Designing a nanobody against an Escherichia coli endonuclease

The target is an uncharacterized endonuclease from Escherichia coli O157:H7.

Target sequence, possibly a single domain: DIHGRVVRVLDGDTIEVMDSRKAVRIRLVNIDAPEKKQDYGRWSTDMMKSLVAGKTVTVTYFQRDRYGRMLGQVYAPDGMNVNQFMVRAGAAWVYEQYNTDPVLPVLQNEARQQKRGLWSDADPVPPWIWRHRK

Starting nanobody, numbered sequentially along the chain: QVQLVESGGGLVQAGGSLRLSCAASGFTSDINLMGWYRQAPGKQRELVAAIWDFGVTRYGDSVKGRFTISRGNAKNTVYLQMNSLSVEDTAVYYCARRIFPASRGGSRPIKEYWGQGTQVTVSS

Here is the predicted structure of the unmutated complex.
């Protein structure tokens, strides 16, 4: 596990955590936040900042994605599962095709039904679709 | 505008219980966090308990297991049940509300509102 202070929040699913004297970039596993320039992207980033910025977090479940990014579950200082919180708040999507956390689809459905965050939009665009739009 | 009205403070003997309430005057459809922070003389303000509008709770280490935060039927009211009180719990308790306004194309600032505080005094 990594236990370290969050030194940067890049967006709603990517943070940098100080591990000893080296910042490590962590991608939150199983979720995909709106891109920074996508609708709700800055809001998602601000939500992540409010949860973890400058705080010591625990990162578990290390693996790398096909781009070499370190994937992990992030826990706030009080033990709150940040990956799950972001989905429950409507601040990130679940990668349902690759998802390994059975709680996440339930939380996403709750967020949709309650029209939280990005789900307040009538026709929200998944980030993986948005990334291919130009 | 949002006003936060605290009630339920007062004097209580050690080992006793109090229930604080906080009502916000305005409604919001935005995600929000409400709760209590406390400040004892000569100390910094610290988190006591907070609850998100969808029910996720957070507690300060010193009150975990003794205090319970909940929301009332109206989402803009929160309650703090304080059990097993000790002199170390003596402080001014401030209700706070933080609103996270969702925005399609930009970031709207997080809005933070504070009550005037209610005194809790625990006598030995």
């Amino acid at each position: 596990d990594i236990h370290g202070r969050v030194v940067r929040v890049l967006d709603g699913d990517t943070i940098e955590v100080m591990d000893s004297r080296k910042a490590v970039r962590i991608r939150l596993v199983n979720i995909d936040a709106p891109e920074k320039k996508q609708d709700y992207g800055r809001w998602s980033t601000d939500m992540m900042k409010s949860l973890v910025a400058g705080k010591t977090v625990t990162v578990t479940y290390f693996q790398r994605d096909r781009y070499g990014r370190m994937l992990g579950q992030v826990y706030a200082p009080d033990g709150m599962n940040v990956n799950q919180f972001m989905v429950r708040a409507g601040a990130a999507w679940v990668y349902e095709q690759y998802n390994t956390d059975p709680v996440l689809p339930v939380l996403q459905n709750e967020a949709r039904q309650q029209k939280r965050g990005l789900w307040s939009d009538a026709d929200p665009v998944p980030p993986w679709i948005w990334r291919h739009r130009k | 505008q949002v006003q936060l009205v605290e009630s339920g403070g007062g004097l209580v003997q050690a080992g006793g219980s109090l229930r604080l309430s906080c009502a916000a005057s305005g409604f919001t459809s935005d995600i929000n966090l409400m709760g209590w922070y406390r400040q004892a003389p000569g100390k910094q303000r610290e988190l006591v308990a907070a609850i998100w509008d969808f029910g996720v709770t957070r507690y300060g280490d010193s009150v975990k297991g003794r205090f319970t935060i909940s929301r009332g039927n109206a989402k803009n009211t929160v309650y703090l049940q304080m059990n097993s009180l000790s002199v170390e719990d003596t402080a001014v308790y401030y209700c706070a509300r933080r609103i996270f306004p969702a925005s399609r194309g930009g970031s709207r600032p997080i809005k933070e509102y504070w009550g005037q505080g209610t005194q809790v005094t625990v006598s030995s």

All structures and effects described here come from computation, and none has been measured in an experiment.

1. With the starting nanobody as the template, what does the swap W52D in CDR2 do? Result: Predicted affinity decreases sharply. Binder W52 rests against target M47 and F85, whereas the aspartate variant cannot be placed reliably on the target. A small, charged side chain is probably a poor substitute for an aromatic ring on this hydrophobic patch. The template keeps W52.

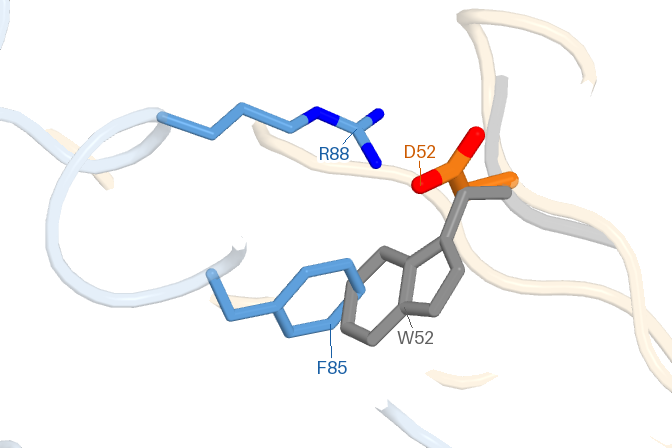
W52D near target F85 and R88, with the old binder overlaid on the new pose, the old side chain gray, the new one orange and target residues blue. Here and below, any dashes link polar atoms that lie close in one sampled model; the description keeps to bonds found in a majority of the models.

2. What happens when F54W in CDR2 is combined with P101F, A102W and R104Y in CDR3? Result: The design ranks far lower and is dropped. In the template, F54 lies against target F85, R88, A89 and R116, P101 grazes target W43, and A102 meets target Y40 and W43. Binder R104 forms salt bridges with target D39 and D121. The variant has no dependable pose. Added bulk or lost charge could be responsible, but no swap can be singled out.

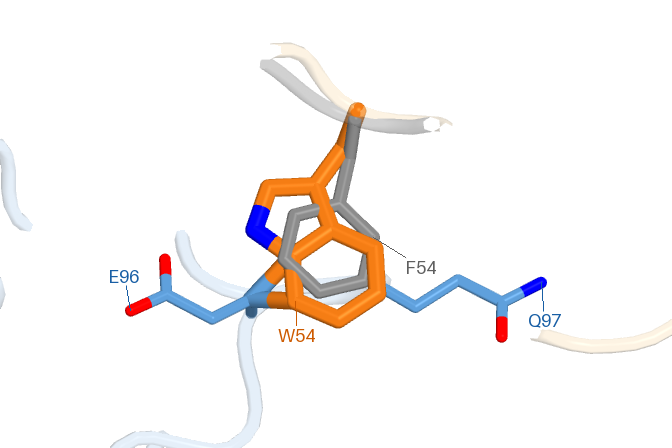
F54W with target E96 and Q97, the old binder overlaid on the new pose.

3. How does the design fare with W52Y and V56T in CDR2, plus F100Y in CDR3? Result: These swaps are expected to enhance affinity greatly, and all enter the template. Binder Y52 stays on target F85 but leaves M47. Where V56 only leaned on target R88, T56 hydrogen-bonds to it and also contacts target M80 and F85, plausibly because threonine offers both a hydroxyl and a methyl group. Binder Y100 still lies on target M47 and S50, without the backbone hydrogen bond that F100 made to target W43. Binder Y59 gains a backbone hydrogen bond to target D78. This step alone cannot divide the credit.

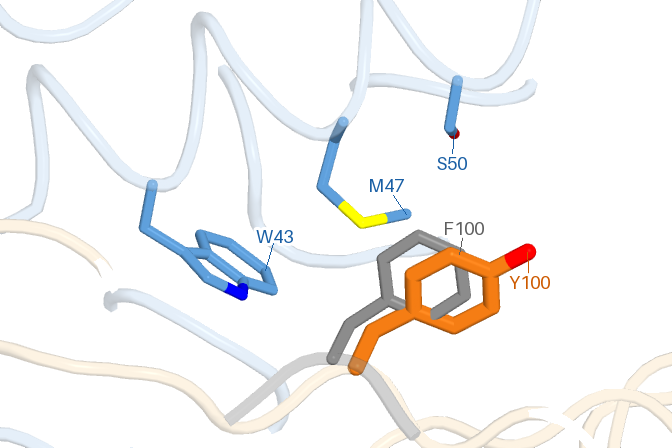
F100Y with target W43, M47 and S50.

4. What follows from Y52I and R58N in CDR2, together with R104L in CDR3? Result: Predicted affinity decreases steeply, so the template stands. The swaps remove the ring that sits on target F85, the arginine paired with target D78, and the arginine paired with target D39 and D121. No trustworthy pose emerges. Aromatic packing and charge pairing may both matter, though their effects are mixed here.

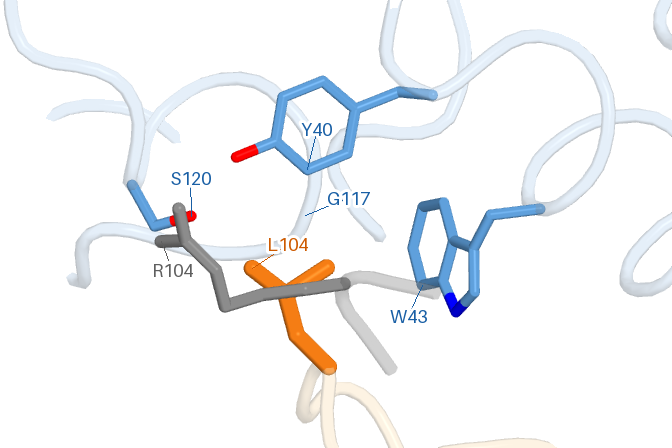
R104L with target Y40, W43, G117 and S120, the old binder overlaid on the new pose.

5. What is the effect of I110V in CDR3? Result: The design ranks about the same, and I110 stays. Neither isoleucine nor valine makes lasting contact with the target, so shortening the side chain probably matters little to the interface.

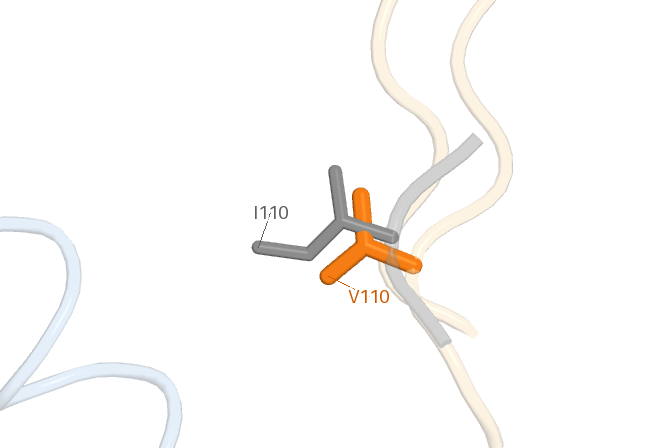
I110V, with no target residue near enough to draw.

6. How does N32D in CDR1 affect the design? Result: It is expected to reduce affinity and is not kept. Neither residue engages the target steadily, yet the backbone hydrogen bond between binder Y59 and target D78 disappears. The new negative charge may act indirectly, since local contacts do not explain the decline.

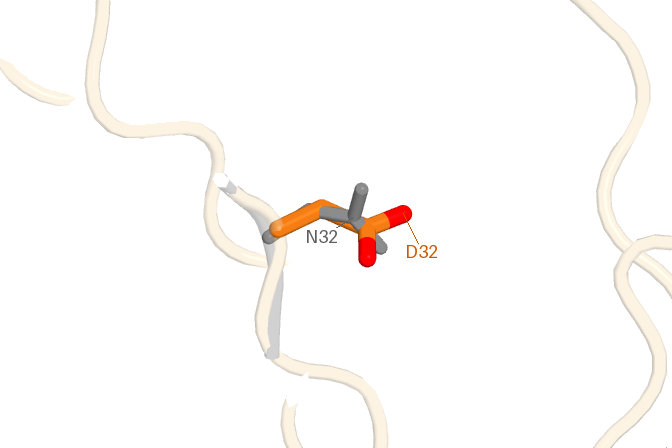
N32D, with no target residue near enough to draw.

7. What does T57D in CDR2 change? Result: The variant ranks lower, and the template retains T57. That threonine only brushes target D78, and the aspartate has no stable contact. Its neighbors suffer: binder T56 loses target M80, and binder R58 no longer packs against target D78 or M80. A new hydrogen bond from binder S107 to target R42 does not make up the difference. Repulsion between the new aspartate and target D78 may shift the loop.

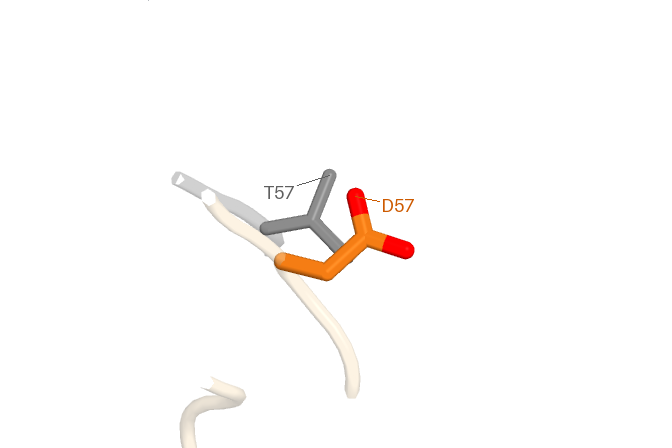
T57D, with no target residue near enough to draw.

8. What comes of combining I31P in CDR1, Y52W in CDR2 and Y100F in CDR3? Result: Predicted affinity decreases greatly, and none is carried forward. Binder I31 contacts target W43 and A89, while proline reaches only W43. Binder W52 regains target M47, F100 recovers its backbone hydrogen bond to target W43, and A102 picks up target G117. However, binder R58 loses target M80, and Y59 loses its bond to target D78. A less favorable seating of CDR2 may outweigh the gains, though the responsible swap is unclear.

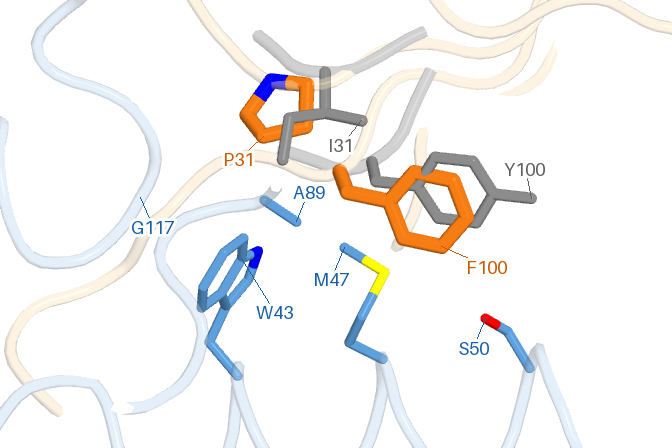
Y100F and I31P with target W43, M47, S50, A89 and G117.

9. Where does F54D in CDR2 leave the design? Result: It ranks far lower, so F54 remains. The phenylalanine nestles among target F85, R88, A89 and R116, with a backbone hydrogen bond to R88. With aspartate, the model finds no convincing placement. Despite the nearby arginines, this site appears to favor a broad nonpolar surface over a negative charge.

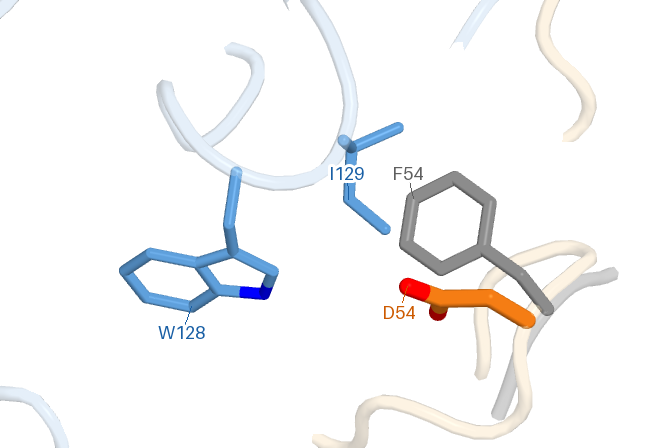
F54D with target W128 and I129, the old binder overlaid on the new pose.

10. What does Y52W in CDR2 do on its own? Result: This swap is expected to reduce affinity substantially, and Y52 is retained. Both rings contact target F85, but with tryptophan, binder T56 and R58 lose target M80, and Y59 loses its backbone hydrogen bond to target D78. New contacts from binder I31 to target R116 and binder G105 to target R42 do not compensate. The smaller tyrosine probably lets CDR2 settle more closely, which suggests that it contributes to the gain in step 3.

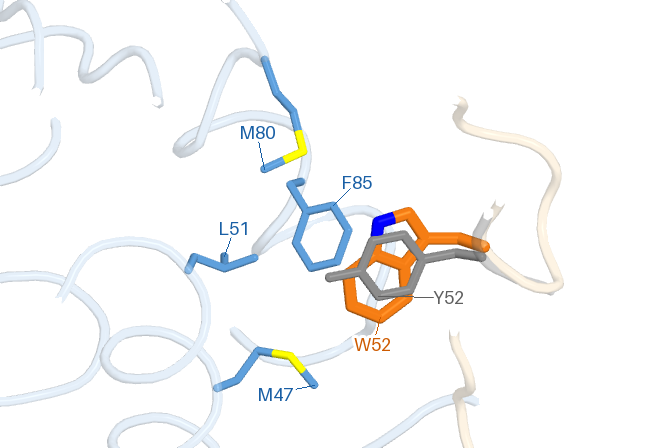
Y52W with target M47, L51, M80 and F85.

11. How does the design respond to G106M in CDR3? Result: Predicted affinity is essentially unchanged, and the template keeps glycine. Either residue only skims target R42, so the long methionine apparently finds nothing to fill. Binder K64 gains contact with target D78, without evident benefit.

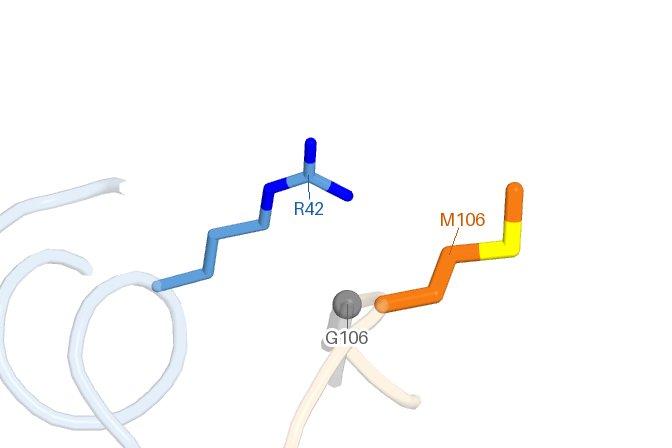
G106M with target R42.

12. What about D30G in CDR1 with G105T, I110V and E112A in CDR3? Result: The design ranks slightly higher and becomes the template. Binder T105 lightly touches target D39, where glycine had no lasting contact. The other positions have no steady partner before or after. Removing negative charges might suit a site bearing several aspartates, but the contacts offer no clear explanation, and I110V alone is neutral in step 5.

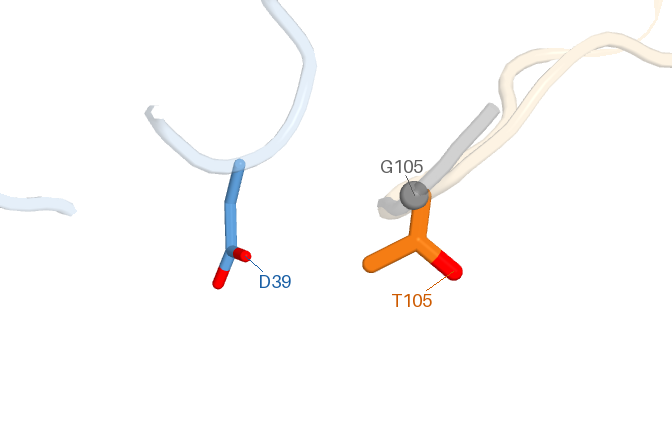
G105T with target D39.

13. What happens with Y59R in CDR2? Result: Predicted affinity increases slightly, and R59 joins the template. The arginine preserves the backbone hydrogen bond that Y59 made to target D78 and adds a hydrogen bond to that residue's backbone. This bond, perhaps helped by positive charge near the aspartate, may explain the small gain.

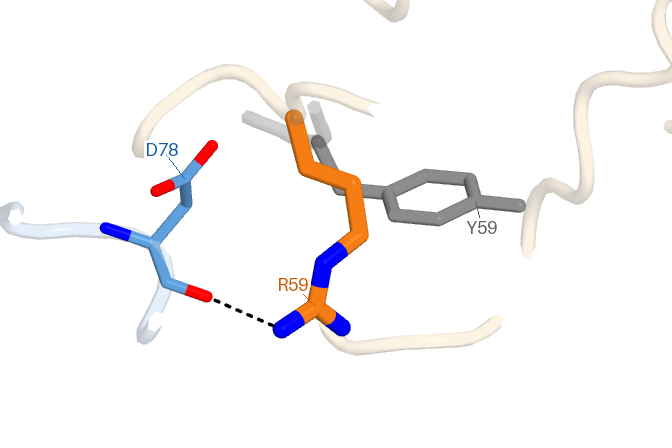
Y59R with target D78.

14. How does S103M in CDR3 compare with the template? Result: It ranks about level and is not adopted. Both side chains merely graze target Y40 and W43. Binder R104 trades its salt bridge with target D121 for simple packing, and binder S107 loses a hydrogen bond to target D46, with little net effect.

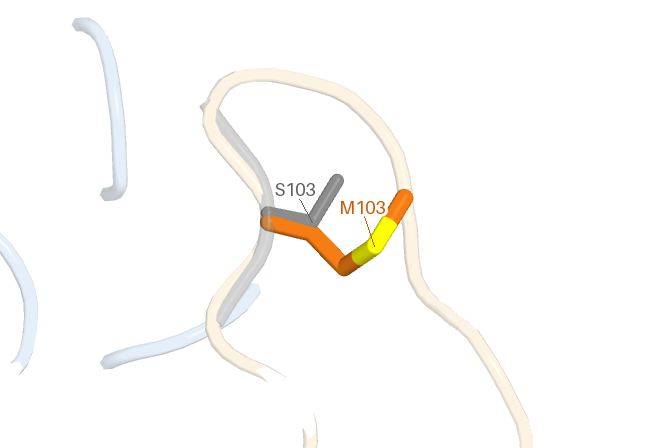
S103M, with no target residue near enough to draw.

The best design comes from step 13 and ranks far higher than the start, with a confidently modelled interface. It carries D30G, W52Y, V56T, Y59R, F100Y, G105T, I110V and E112A.

Final nanobody: QVQLVESGGGLVQAGGSLRLSCAASGFTSGINLMGWYRQAPGKQRELVAAIYDFGTTRRGDSVKGRFTISRGNAKNTVYLQMNSLSVEDTAVYYCARRIYPASRTGSRPVKAYWGQGTQVTVSS

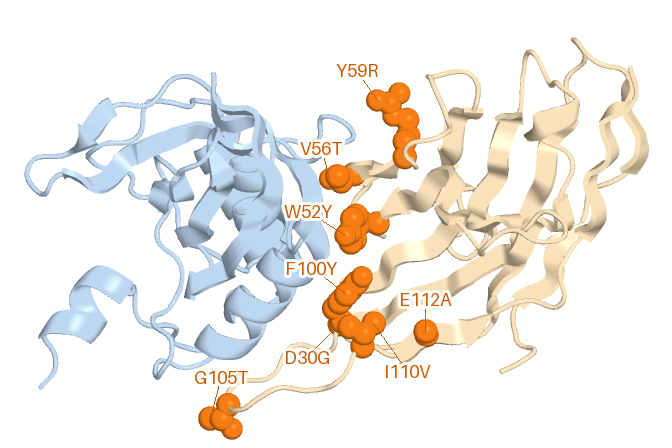
The final complex, with the target pale blue, the binder pale orange and side chains that differ from the start as orange spheres.

Against this target, the predictions favor a CDR2 that covers the hydrophobic patch around target M80 and F85. Binder position 52 does best with tyrosine among the residues tried, and position 54 strongly prefers phenylalanine to aspartate. Threonine at 56 combines packing with a hydrogen bond to target R88, while arginines at 58 and 59 engage target D78.

Elsewhere, nonpolar binder I31 and A102 rest on target W43, to which P101 makes a backbone hydrogen bond. Aromatic Y100 covers target M47 and S50, positively charged R104 pairs with target D39 and D121, and S107 hydrogen-bonds to target D46. These preferences are less certain, because none of these positions is changed alone.

The predictions argue against aspartate at binder positions 32, 52, 54 and 57, tryptophan at 52, and combinations that crowd the interface with large rings or strip away its arginines. Methionine at the fringe, at 103 or 106, brings no expected benefit.